Q: What surface does this antibody Fv cover on its target, the bacterial small ribosomal subunit protein bS16? Here are the sequences.

Target: MVKIRLRRVGARNKPMYRVVVADARSPRDGAFIEVIGHYNPLTEPATFAIDEEKALKWLSRGAKPTNTALSLLTKAGIMEKLESVSAGKVRAAKSEKVTTTTESKSTTEESSQ

Starting design: VH: QVQLQESGPGLVKPSETLSLTCTVSGFSIRGKLLHWVRQAPGKGLEWLGVILDRIYENYNTPFTSRLTISVDTSKNQFSLKLSSVTAADTAVYYCARIDPEEEEHWGQGTLVTVSS VL: EIVLTQSPDFQSVTPKEKVTITCRASQSVGGLLHWYQQKPDQSPKLLIKHASQLVSGIPSRFSGSGSGTDFTLTINSLEAEDAATYYCQQDIGEETTFGQGTKLEIK

Modelled complex:
Amino acid sequence: MVKIRLRRVGARNKPMYRVVVADARSPRDGAFIEVIGHYNPLTEPATFAIDEEKALKWLSRGAKPTNTALSLLTKAGIMEKLESVSAGKVRAAKSEKVTTTTESKSTTEESSQ
Amino acid sequence: QVQLQESGPGLVKPSETLSLTCTVSGFSIRGKLLHWVRQAPGKGLEWLGVILDRIYENYNTPFTSRLTISVDTSKNQFSLKLSSVTAADTAVYYCARIDPEEEEHWGQGTLVTVSS
Amino acid sequence: EIVLTQSPDFQSVTPKEKVTITCRASQSVGGLLHWYQQKPDQSPKLLIKHASQLVSGIPSRFSGSGSGTDFTLTINSLEAEDAATYYCQQDIGEETTFGQGTKLEIK
């Protein structure tokens, strides 16, 4: 399972983070697959940036964000864009399901509405 | 003026489903991280889960098989269902908007007692 | 799972005293540790975010410090209204977890 999570990169008294994609079994500050952004919680408001294309790629592949990563992805508008892409896929699947449920294989069967 | 308010039955029988609704006013729940947290009498806080619209949900591991969180954006409400309850599920249940980069808001909490 | 262990579980305190509460994480949480206050029959209230950032509207007698696994909440010159239970909380893991709580009572 692949996760989107925070990896600390700042000095002890300057906690700064990379937003990374990593295997769930990897230690939080260990090996990771790809950097997709950064986060500085010490500013007010907090500063962050996330590469949208990279984030959408991994989210579409089923990467699961931690709660703090989810907050950043949501604030960046990425979760909203992911919803739009998923809605398109769901609509296509719905259309396909309606036709196949009747296929044992008579074209005249009545679906109850 | 922001308000979150929990509602639902205060008494639930063992093995049945605990069902609660959080009614939100003062902000739209769309695009917001919304949480359920509980507290057994005399005990500490226990995080149950989070939901974001119909896009994402995550649950505390012990609850993944029994817990469902859902949203109804048209009513500006989100809900909790916990199946197969026991006396160990007796607690005050809080709904909350928890995000350290945003204002946090908590409901007042509602006691649910599991008893036959 | 990241376990947060607070110390002490309970402390009886006199007004104007300095109070220190500790929170130890089973794994590093970096600086993503938060402190909550809960008064009897009330919902939790955020005091400190990101280990040391005082939330707007919270009295300056509250402060937080620490990084990694060891964190401290300090109340300089305790007031009677500070009688409450205090929780640390982390959200760098997949799941949000709370410490078991520290109850402060006025003596």

A: VH covers a helical patch with exposed hydrophobic side chains, while VL lies across neighboring strands and loops bearing arginines. All structures and binding effects here are computed estimates, with no experimental test behind them. Numbering is sequential along each chain; binder residues carry VH or VL, and the rest are the target's.

Q: The first round pairs VH D99T with VL L32F. The aspartate bonds to Ser71 and Lys75, and the leucine touches Leu6, Tyr17 and Thr68. What happens?

A: Predicted binding is far weaker, so the start remains the running best. No reliable pose emerges. A lost salt bridge or crowding by the ring could be responsible.

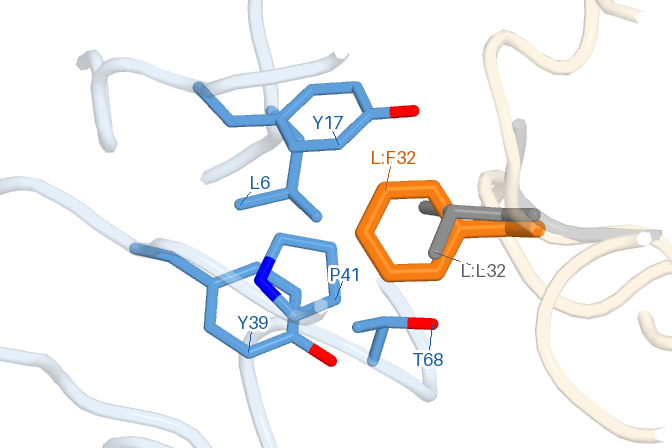
VL L32F is overlaid on the earlier pose near Leu6, Tyr17 and Thr68, with the old side chain gray, the new orange and target residues blue. Here and below, any dashes link polar atoms that lie close in one sampled model; some don't hold up in repeat predictions, and the text doesn't count them.

Q: What about VL G30D, where glycine only grazes Arg8 and Tyr17?

A: It is predicted to be beneficial and is kept. The aspartate rests against Arg8, and its backbone hydrogen-bonds to Tyr17. An acid probably suits this basic neighborhood.

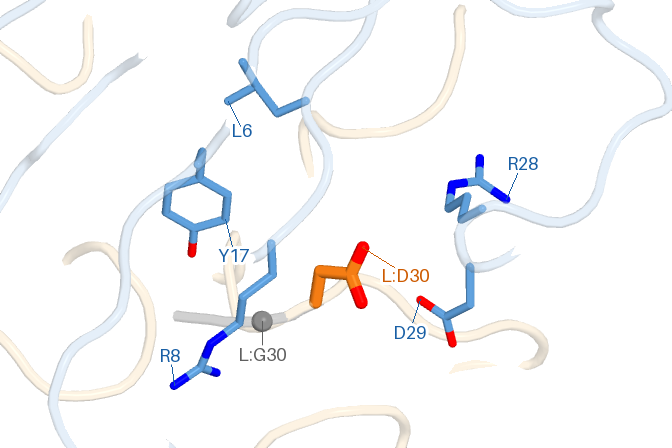
VL G30D is shown with Arg8, Tyr17 and Arg28.

Q: And VH L33H? That leucine lies against Leu70 and Ser71.

A: It scores far below the running best. The complex cannot be placed confidently, but polar histidine plausibly makes a poor partner for Leu70.

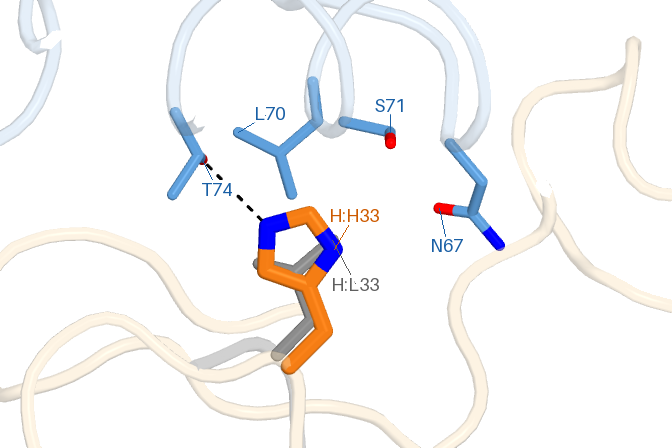
VH L33H appears beside Leu70, Ser71 and Thr74.

Q: VL D91S and VL I92D come together. The aspartate skims Thr66, Asn67 and Thr68, and the isoleucine leans on Arg28. How do they fare?

A: Predicted binding is much stronger, and both carry forward. In a shifted pose, VL Ser91 meets Asn67 and hydrogen-bonds to Thr68 through side chain and backbone. VL Asp92 forms salt bridges with Arg5 and Arg28, and VL Gly93 gains a backbone bond to Asn67. Closer fit and complementary charge may both contribute.

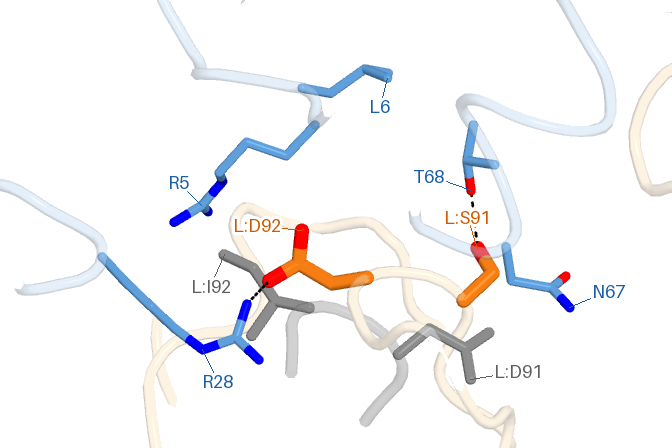
VL D91S and VL I92D are drawn with Arg5, Arg28, Asn67 and Thr68.

Q: What of VH G31R with VH D53Y? The glycine brushes Thr74, and the aspartate sits near the similarly charged Glu83.

A: The pair is predicted to be neutral and is not kept. VH Arg31 forms a salt bridge with Glu80, while VH Tyr53 finds no lasting partner. The contacts don't explain why better-matched charges bring no gain.

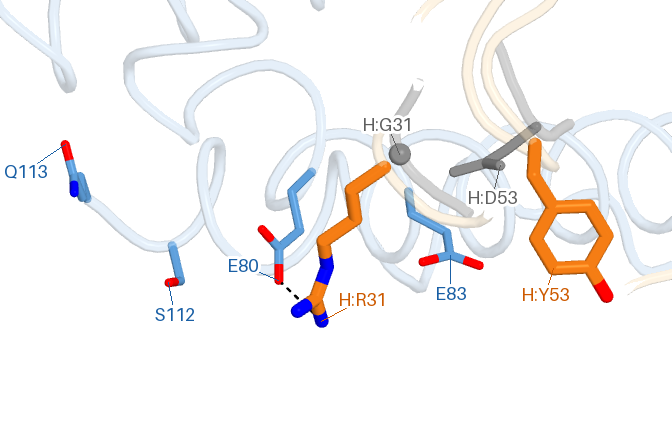
VH G31R and VH D53Y are shown with Glu80 and Glu83.

Q: Next are VH H35D and VH Y56L. The histidine hardly reaches Asn67, whereas the tyrosine covers Pro65, Leu70 and Met79. The result?

A: This variant is predicted to bind far worse. VH Leu56 retains only Leu70, and VH Asp35 has no stable contact. Reduced hydrophobic coverage is a likely cause, though the added charge may also matter.

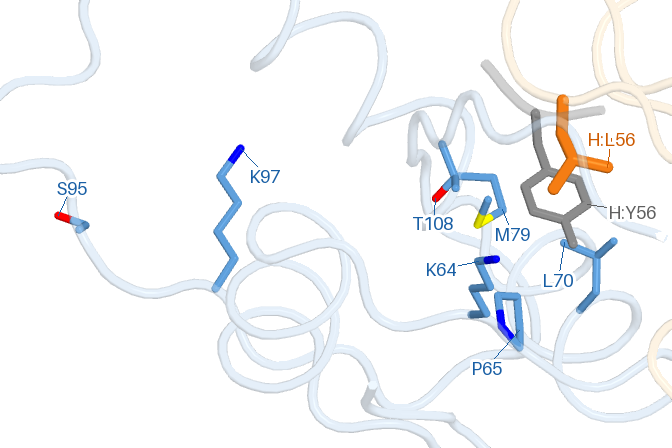
VH Y56L appears with Pro65, Leu70 and Met79.

Q: How about VH E101D with VL S91D? The glutamate touches Tyr39, Ala46 and Lys75, and the serine engages Asn67 and Thr68.

A: They are expected to reduce affinity and are dropped. VH Asp101 keeps Tyr39 and Ala46 but loses Lys75. VL Asp91 still bonds to Thr68, yet its loop's backbone-to-backbone bonds with the target disappear, which may explain the decline.

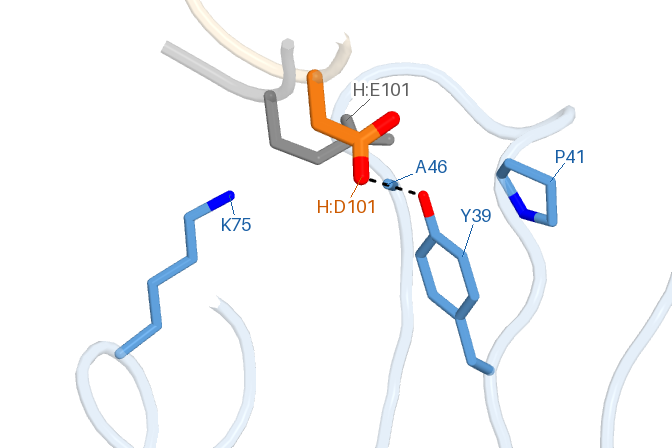
VH E101D is drawn among Tyr39, Ala46 and Lys75.

Q: VH E101D returns, replacing the same glutamate, now with VL G31A, where glycine has little contact with Tyr17. What follows?

A: This pair scores above the running best and replaces it. VH Asp101 bonds to Tyr39 and forms a salt bridge with Lys75. VL Ala31 touches Pro15 and bonds to Tyr17 through its backbone, while VL Asp30 gains a salt bridge with Arg8. The methyl group may settle this loop, but neither edit is tested alone.

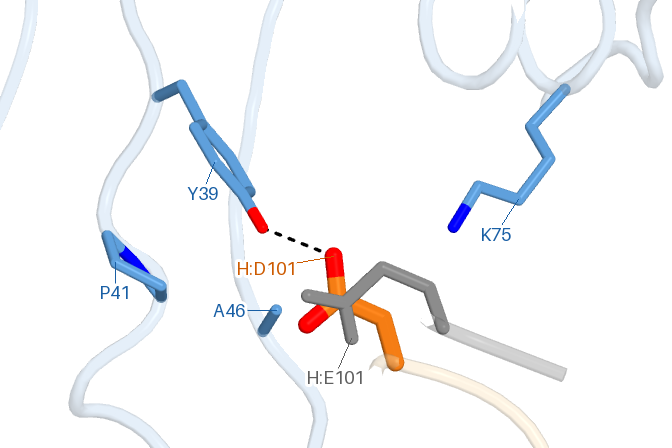
VH E101D is shown near Tyr39, Pro41 and Lys75.

Q: And VH Y59E with VL V29D? The old residues make only glancing contact, with Ser104 and Arg28 respectively.

A: Predicted binding is much weaker. VH Glu59 merely grazes Lys94, and VL Asp29 lands near the target's Asp29. Repulsion there may drive the accompanying shift, which costs VH a bond to Ser71 and a salt bridge with Lys75.

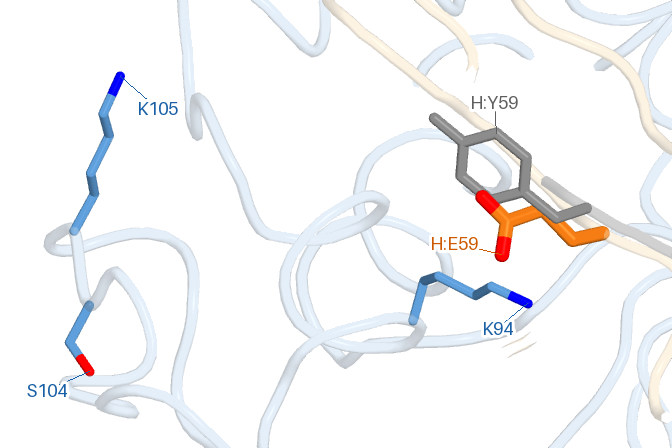
VH Y59E appears with Lys94, Ser104 and Lys105.

Q: This round reverts two positions, with VH D101E and VL S91D. The aspartate holds Tyr39, Ala46 and Lys75, and the serine holds Asn67 and Thr68. How does it compare?

A: It scores far below the running best. VH Glu101 keeps those neighbors without the salt bridge, while VL Asp91 scarcely engages the target. Both rounds that restore VL Asp91 do worse, suggesting serine fits there better.

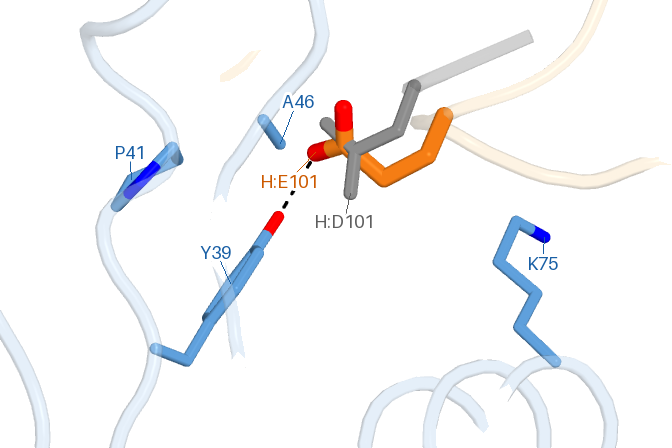
VH D101E is drawn beside Tyr39, Ala46 and Lys75.

Q: What about VH L33K plus VH Y56L? The leucine contacts Leu70, Ser71 and Thr74, and the tyrosine spans Pro65, Leu70 and Met79.

A: The combination is predicted to be strongly deleterious. VH Lys33 has no consistent partner, and VH Leu56 touches Asn67 instead. Both positions let go of Leu70, probably undoing the hydrophobic center of the interface.

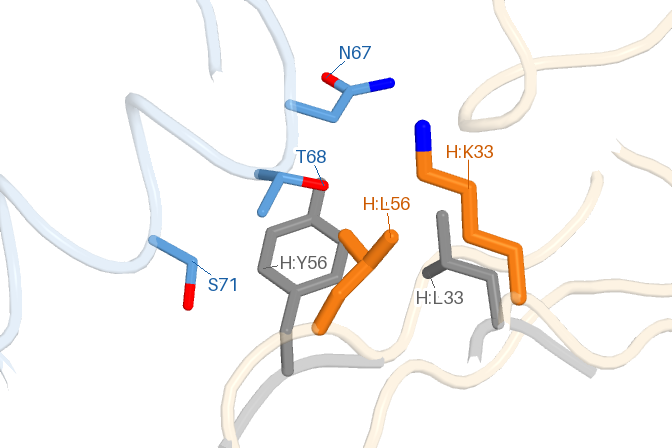
VH Y56L and VH L33K are shown near Asn67, Thr68 and Ser71, with the old binder overlaid on the new pose.

Q: How does VH Y59N do alone, given that the tyrosine just brushes Ser104?

A: Predicted binding is essentially unchanged, so the running best stands. VH Asn59 makes no persistent contact, suggesting the ring adds little here.

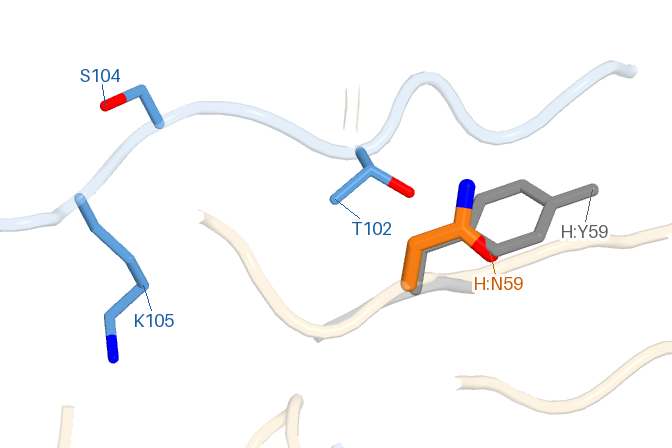
VH Y59N appears near Thr102, Ser104 and Lys105.

Q: And VH Y56N alone, replacing the ring over Pro65, Leu70 and Met79?

A: It is expected to reduce affinity sharply. Asparagine still reaches Leu70 and Met79 but loses Pro65, and VH Glu102 parts from Lys75. A small polar group apparently cannot replace the broad aromatic surface.

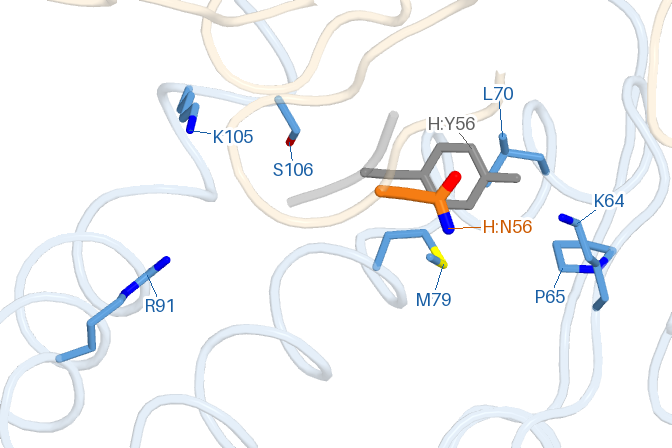
VH Y56N is drawn with Pro65, Leu70 and Met79.

Q: VH K32F comes with VL T96S. The lysine has no regular target contact, and the threonine lightly touches Asn67. Any effect?

A: The variant is predicted to bind worse. Neither new residue engages the target more than before. Salt bridges to Lys75 and Arg8 vanish elsewhere as one to Arg28 forms, so the effect may be indirect.

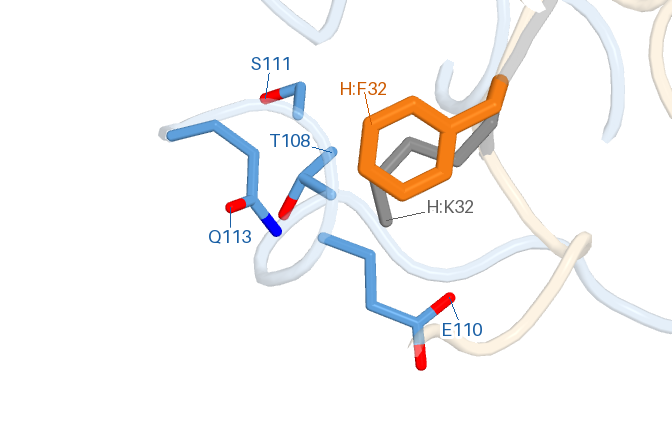
VH K32F is shown with Thr108, Glu110 and Ser111.

Q: What of VH I55E and VL D92Y? The isoleucine rests on Met79 and Glu83, and the aspartate pairs with Arg28.

A: Predicted binding is far weaker. VH Glu55 keeps both neighbors but brings negative charge beside Glu83, and VL Tyr92 touches Arg28 without a salt bridge. Either change could be costly.

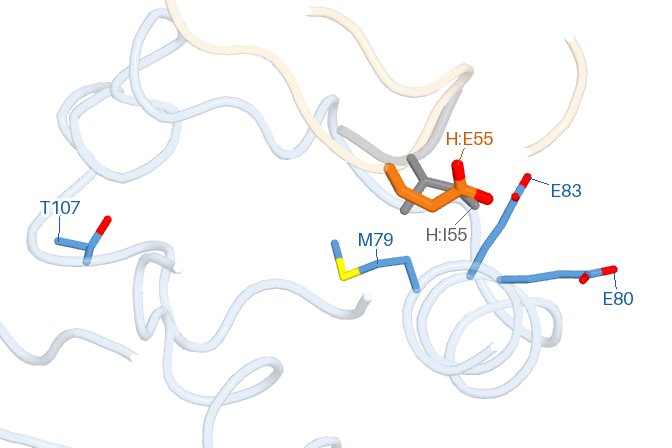
VH I55E appears beside Met79, Glu80 and Glu83.

Q: And VH N58F with VH R97K? The asparagine skims Ser104, and the arginine has no settled target contact.

A: They score about level with the running best and are not kept. Neither replacement holds on to the target, which probably explains the indifference.

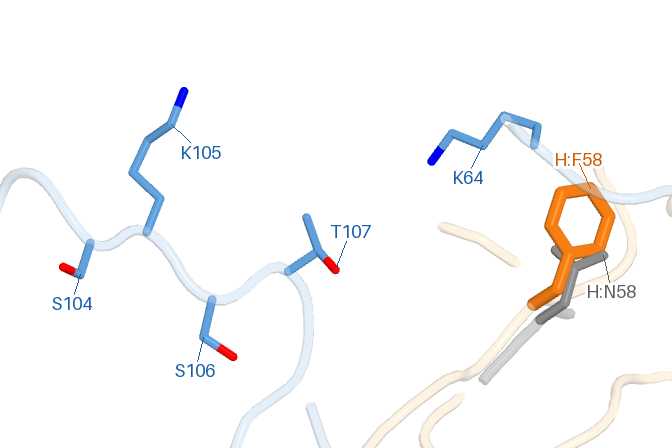
VH N58F is drawn near Lys64, Ser104 and Lys105.

Q: Which design is best overall?

A: The one carrying VH E101D with VL G30D, G31A, D91S and I92D. It is predicted to bind far better than the start, with a confidently modeled interface.

Final design: VH: QVQLQESGPGLVKPSETLSLTCTVSGFSIRGKLLHWVRQAPGKGLEWLGVILDRIYENYNTPFTSRLTISVDTSKNQFSLKLSSVTAADTAVYYCARIDPDEEEHWGQGTLVTVSS VL: EIVLTQSPDFQSVTPKEKVTITCRASQSVDALLHWYQQKPDQSPKLLIKHASQLVSGIPSRFSGSGSGTDFTLTINSLEAEDAATYYCQQSDGEETTFGQGTKLEIK

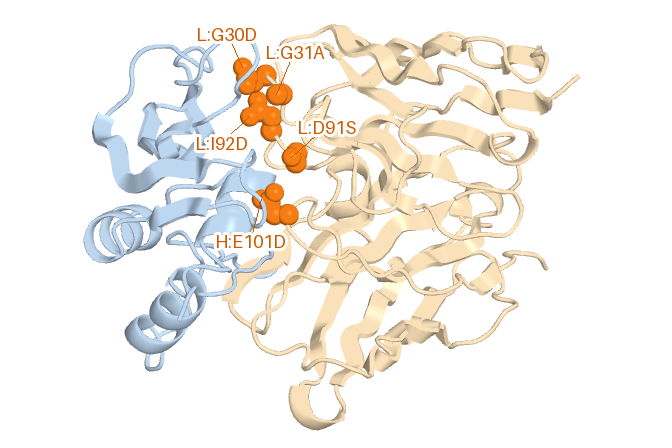
The whole final complex shows the target pale blue, the binder pale orange and side chains differing from the start as orange spheres.

Q: So what does this target want from a binder?

A: The predictions favor hydrophobic cover over Leu70, Thr74 and Met79, supplied by VH Leu33, VH Leu52, VH Ile55 and aromatic VH Tyr56. Single edits support VH Leu33 and VH Tyr56 most directly.

Around that patch, they favor acids facing basic residues: VL Asp30 at Arg8, VL Asp92 at Arg28, and VH Asp99, VH Asp101 and VH Glu102 at Lys75. Small side chains appear to suit the close approaches, with VL Ser91 bonding to Thr68 and VL Ala31 against Pro15, though that evidence comes from paired edits.

They disfavor polar or charged replacements on the hydrophobic patch, a smaller residue in place of VH Tyr56 and, less certainly, acids at VL positions 29 and 91.